# Mutating a nanobody against a bacterial PRC-barrel domain-containing protein

Target, a bacterial PRC-barrel domain-containing protein: MRLSDENLRGRTVIGSDGRAVGEIAALFLDSDTWSLESLRVKLRKDIADELGASRTMFHAGIVEIPVRLIQSVADAVVLSVPVGGLRDVLPGEGEPASAH

Starting nanobody, numbered sequentially along the chain: QVQLQESGGGLVQAGGSLRLSCAASGRTFSDYDMGWFRQAPGKEREFVATVLSDDGTLVYADFVKGRFTLSRDNAKNMVYLQMNSLKPEDTAVYYCGAVEPGGSIFKPEEYDYWGQGTQVTVSS

This is the structural model for those sequences.
Amino acid sequence: MRLSDENLRGRTVIGSDGRAVGEIAALFLDSDTWSLESLRVKLRKDIADELGASRTMFHAGIVEIPVRLIQSVADAVVLSVPVGGLRDVLPGEGEPASAH
Amino acid sequence: QVQLQESGGGLVQAGGSLRLSCAASGRTFSDYDMGWFRQAPGKEREFVATVLSDDGTLVYADFVKGRFTLSRDNAKNMVYLQMNSLKPEDTAVYYCGAVEPGGSIFKPEEYDYWGQGTQVTVSS
Repeated sequence: MRLSDENLRGRTVIGSDGRAVGEIAALFLDSDTWSLESLRVKLRKDIADELGASRTMFHAGIVEIPVRLIQSVADAVVLSVPVGGLRDVLPGEGEPASAH
Repeated sequence: QVQLQESGGGLVQAGGSLRLSCAASGRTFSDYDMGWFRQAPGKEREFVATVLSDDGTLVYADFVKGRFTLSRDNAKNMVYLQMNSLKPEDTAVYYCGAVEPGGSIFKPEEYDYWGQGTQVTVSS
């Protein structure tokens, strides 16, 4: 299946748990390889508020999701991680959302 | 305060079609994500398809892609599941369910309301 930026922009992103995350606002490509690297996703307000309670980066309501987290692309884009898991994987891989 | 009523089930030959309907009363249609699950004897309730209330996005389970079409009619507070190219393994009780936006559409235990179910039987 061939995808375009027009087709992908506005699509709803869903976590592996089935919760709607938000919608795709932009695509980012590697300038050397021309491969898609990540998606800018405008978060649903309830998701931004929920995740923002533990990580302030989510307060902006916009996140960048690397394509390696995409499980499938159809009318919706489904991620390989649940919505809550975004706290653990974004930004900067390996940095936990909270360690106390 | 939400009631869901399924209809349209029945006996059909393999390769045939059925259209399931789910009528919602109250404010459910505009406030909830609406979808279908199915349950065959001895199996867990299985996600089939859901339409999101926010923007009408359709989400299908992998096994039904291309054969079933989910749609909704806001004026009538109806959700429809058009099932084509039916196979004996599609035999199950089909349930209409409603979940608040932002809830997990894949997890039946998170759905707030269910209909009584309608039997679909596909014979060879």

All structures and outcomes here were computed rather than measured, with each mutation judged by how a prediction model scored the interface.

1. In the first trial, the nanobody mutation V59W in CDR2 was predicted to weaken binding greatly. Valine had only grazed target I14 and A76, and with tryptophan the nanobody could no longer be placed reliably on the target. There was probably too little room for the large indole ring. The starting design was retained.

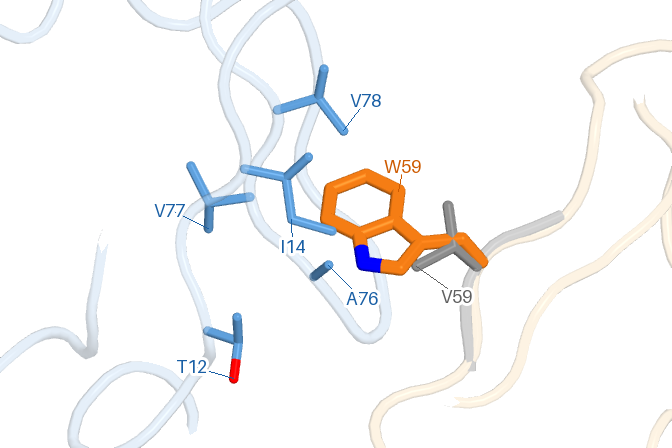
V59W laid onto the earlier pose near target I14 and A76, with the old side chain gray, the new one orange and target residues blue. Each close-up shows one of several predicted models, with close polar atoms joined by dashes; the text goes by what most predictions agree on, which may be fewer bonds.

2. P101N in CDR3 left predicted binding essentially unchanged. Proline had made slight contact with target R44, whereas asparagine formed a hydrogen bond with it. Such a bond may only repay the cost of taking both polar groups away from water. The mutation was not kept.

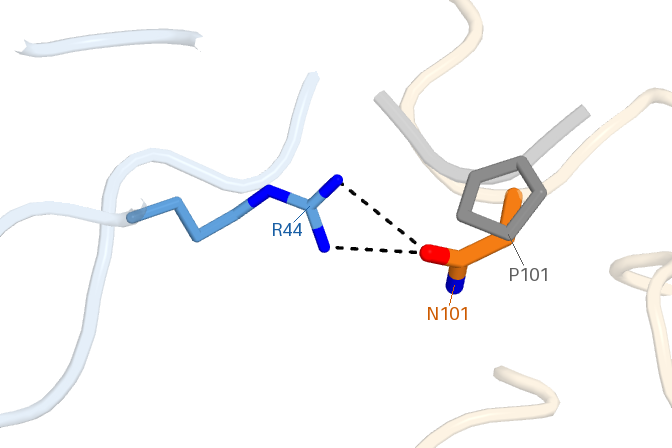
P101N beside target R44.

3. D33N in CDR1 came out ahead in the prediction. Neither aspartate nor asparagine touched the target consistently, so the contacts did not explain the gain, although removing a negative charge may have acted at a distance. This variant became the best design so far.

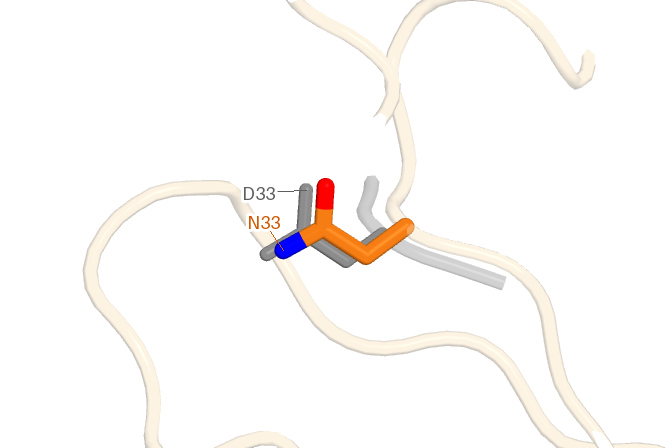
D33N, with no target residue close enough to be drawn.

4. G102W in CDR3 was expected to hurt binding and was dropped. Both residues hydrogen-bonded to target R19 through their own backbone, so the added ring brought no new interaction. The contacts offered no clear reason for the loss.

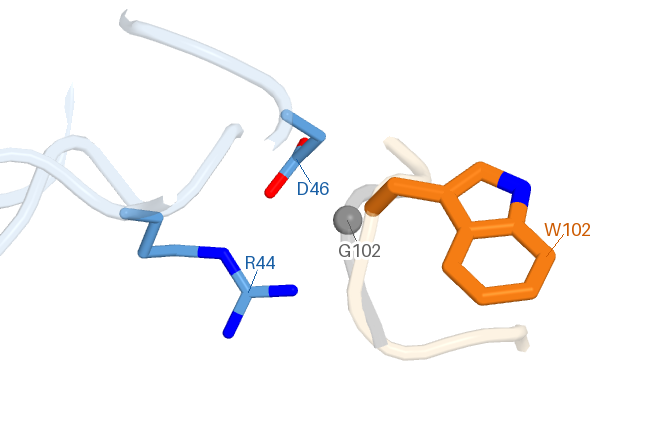
G102W with target R44 and D46.

5. D55N in CDR2 was predicted to strengthen binding. Aspartate had hydrogen-bonded to target T12, while asparagine merely brushed target E23 in this model. Removing a negative charge near that glutamate may have relieved enough repulsion to outweigh the lost bond. The best design so far now carried D33N/D55N.

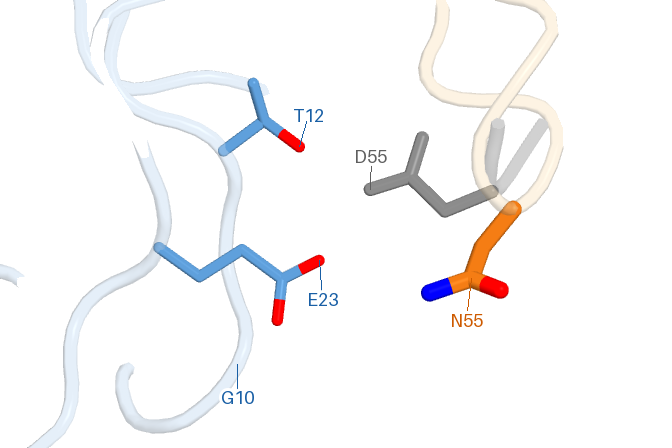
D55N with target G10, T12 and E23.

6. With T57S in CDR2, predicted binding was reduced. Threonine had hydrogen-bonded to target T12, on a strand, and rested against target loop residues D75 and A76. Serine touched them only lightly. Since serine keeps the hydroxyl but lacks the methyl group, that methyl probably supplied packing and helped orient the hydrogen bond. Threonine stayed.

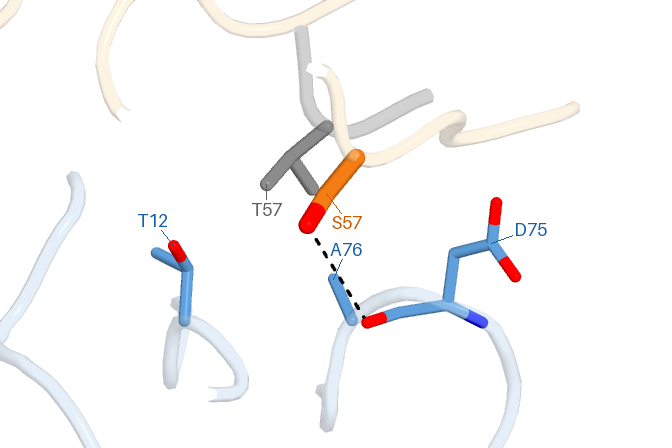
T57S with target T12, D75 and A76.

7. G102Q finished level with the best design so far in the prediction and was not adopted. The hydrogen bond from the nanobody backbone to target R19 again persisted. Glycine was thus not essential, which suggested that the earlier penalty reflected the particular bulk or shape of tryptophan.

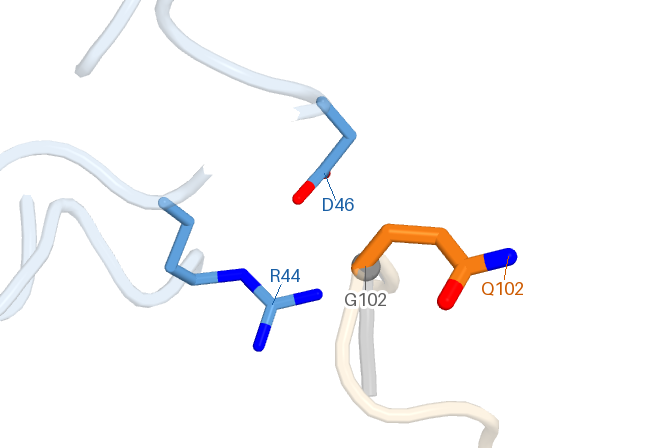
G102Q with target R44 and D46.

8. F106Y in CDR3 made little difference to predicted binding. Phenylalanine had lain against S16, D17 and G18 of a target loop, and tyrosine preserved the packing with D17 and G18. The shared aromatic ring seemed to do the work, with no benefit from the hydroxyl, and phenylalanine remained.

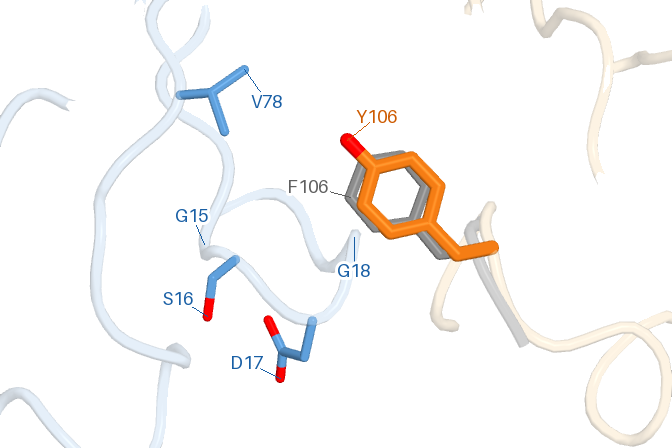
F106Y beside the target loop from G15 to G18.

9. I105N in CDR3 was far inferior by the score and was discarded. Isoleucine had nestled against target G18, with a hydrogen bond joining their backbones. The asparagine variant yielded no dependable model of the complex. Because asparagine has the same backbone groups, the hydrophobic side chain was probably what held this segment in place.

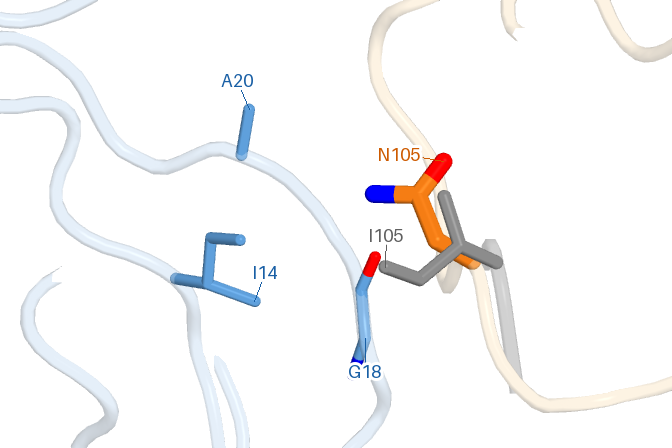
I105N laid onto the earlier pose, with target I14, G18 and A20.

10. T57H was predicted to weaken binding sharply. Histidine hydrogen-bonded to target T12, including its backbone, and leaned against target R11, but gave up threonine's packing with D75 and A76. Elsewhere, nanobody N55 gained a hydrogen bond to target E23, and nanobody S104 settled against target G18. However, the nanobody lost the L58 backbone hydrogen bond to target D75 and the F106 contact with target D17. The larger ring may have pushed CDR2 off the target's D75 loop, a cost the new contacts did not repay. The mutation was rejected.

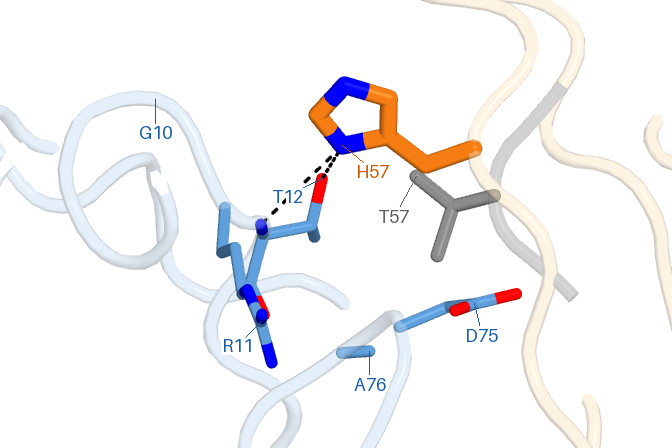
T57H with target R11, T12, D75 and A76.

11. T57V came out far behind in the prediction and was set aside. Valine resembles threonine in shape but has a methyl in place of the hydroxyl. It made only glancing contact with target T12, D75 and A76, and the backbone bond from nanobody L58 to target D75 disappeared. Together with T57S, this suggested that the site needed both the hydroxyl and the branched shape.

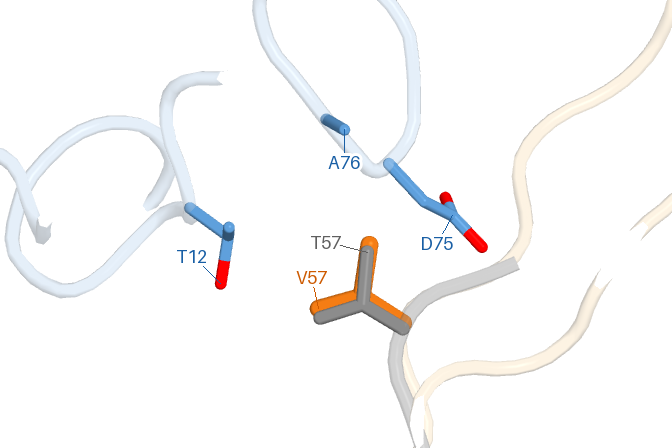
T57V with target T12, D75 and A76.

12. G103R in CDR3 was expected to help binding. Arginine, like glycine before it, only skimmed target G18 and R19, so no new contact accounted for the improvement. A less flexible loop or a more favorable overall charge may have contributed. The best design so far became D33N/D55N/G103R.

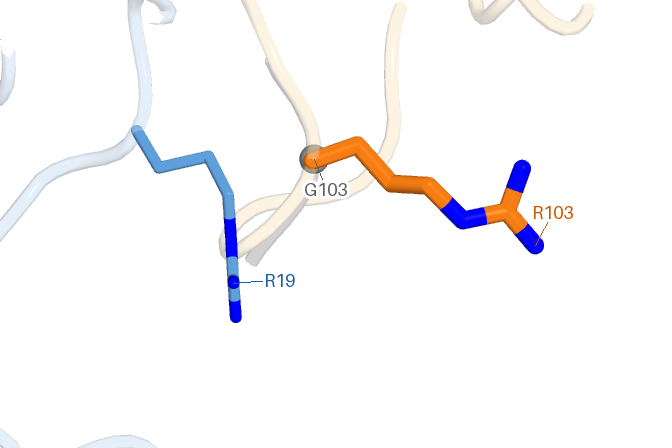
G103R beside target R19.

13. L52V in CDR2 greatly reduced predicted binding. Leucine had pressed against target T12, whereas the shorter valine just reached target I14. The nanobody gained an N55 hydrogen bond to target E23 and S104 packing with target G18, but these apparently could not replace leucine's reach to the strand. Leucine was retained.

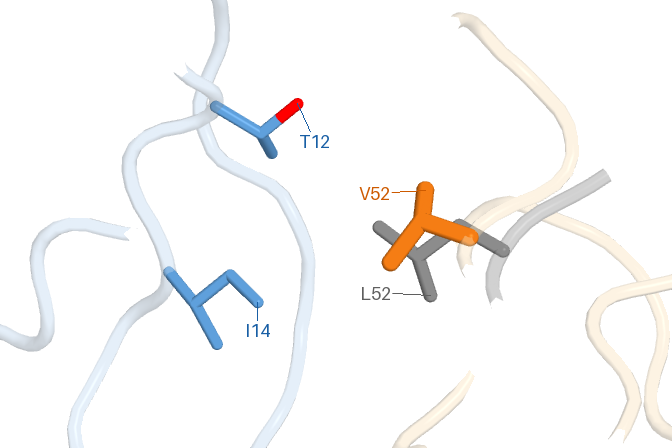
L52V with target T12 and I14.

14. S104R in CDR3 was inferior by the score. Serine had hydrogen-bonded to the backbone of target D17. Arginine instead formed a salt bridge with D17 and lay along both it and target R19. A short bond to the backbone may have anchored the loop better than an ion pair that required a long, flexible side chain to hold still. Serine stayed.

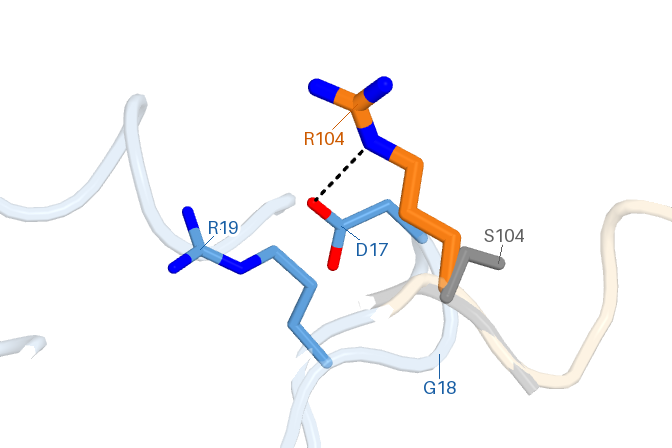
S104R with target D17, G18 and R19.

15. F106Y, tried again with G103R now present, left predicted binding about the same. As before, tyrosine kept the ring's contact with target D17 and G18 but not with S16. The two aromatic residues appeared nearly interchangeable, and the mutation was not carried forward.

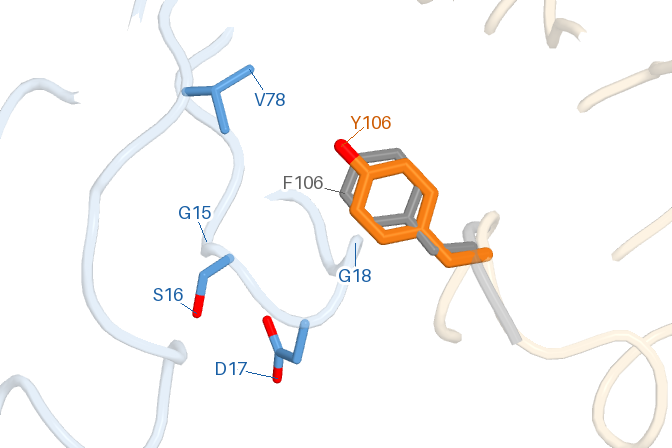
F106Y with target G15 to G18 and V78.

16. F106M was predicted to weaken binding and was not kept. Methionine still lay against target G18 but lost phenylalanine's packing with S16 and D17, while nanobody N55 gained a hydrogen bond to target E23. A flat ring probably covered this loop better than a flexible hydrophobic chain could.

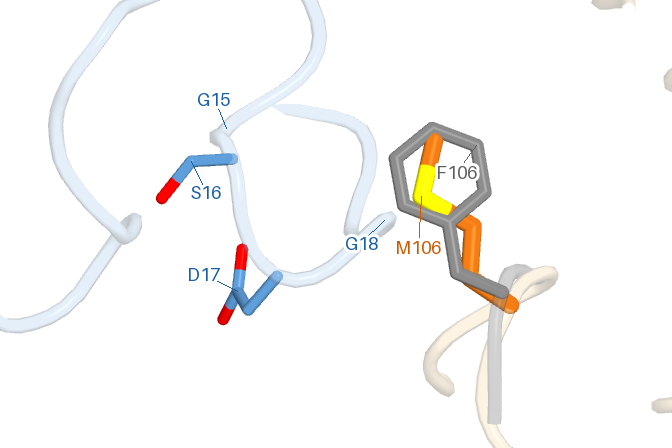
F106M beside the target loop from G15 to G18.

The best design overall carried D33N/D55N/G103R: QVQLQESGGGLVQAGGSLRLSCAASGRTFSDYNMGWFRQAPGKEREFVATVLSDNGTLVYADFVKGRFTLSRDNAKNMVYLQMNSLKPEDTAVYYCGAVEPGRSIFKPEEYDYWGQGTQVTVSS

It came out far ahead of the starting nanobody in the prediction, and its interface was modelled with moderate confidence.

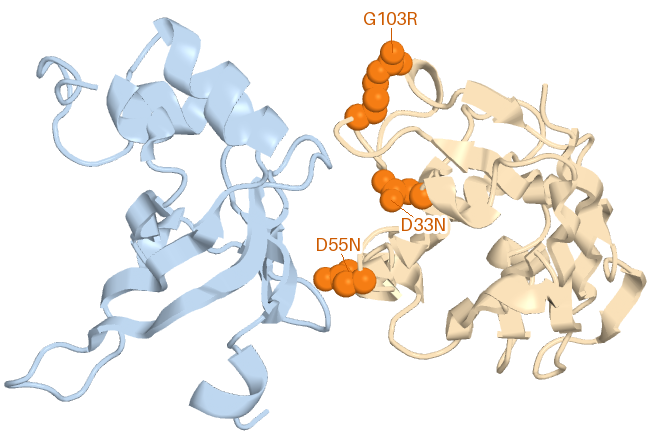
The final complex, with the target pale blue, the nanobody pale orange and the side chains changed by D33N/D55N/G103R as orange spheres.

Against this target, the predictions favored a binder that held two neighboring patches. In CDR2, L52 needed the length to reach target T12, while T57 needed both a hydroxyl for T12 and a branched shape for target D75 and A76. The nanobody's L58 backbone bonded to target D75, and its D54 formed a salt bridge with target R44, although neither position was varied. In CDR3, the target loop from S16 to R19 was best met by a small hydrogen-bonding S104, a hydrophobic I105 and an aromatic ring at 106, supported by backbone hydrogen bonds from positions 102 and 105.

Around this core, the predictions favored neutral asparagine over aspartate at nanobody positions 33 and 55, with N55 hydrogen-bonding to target T12 in the final model, and arginine at 103. Each change made the nanobody's net charge more positive, which may suit a site containing target D17, E23 and D75, though S104R showed that charge alone was not enough. The changes to avoid, by these predictions, were tryptophan at 59 or 102, a shorter side chain at 52, a polar one at 105, loss of the ring at 106, and any trade of the close-fitting T57 or S104 for new contacts.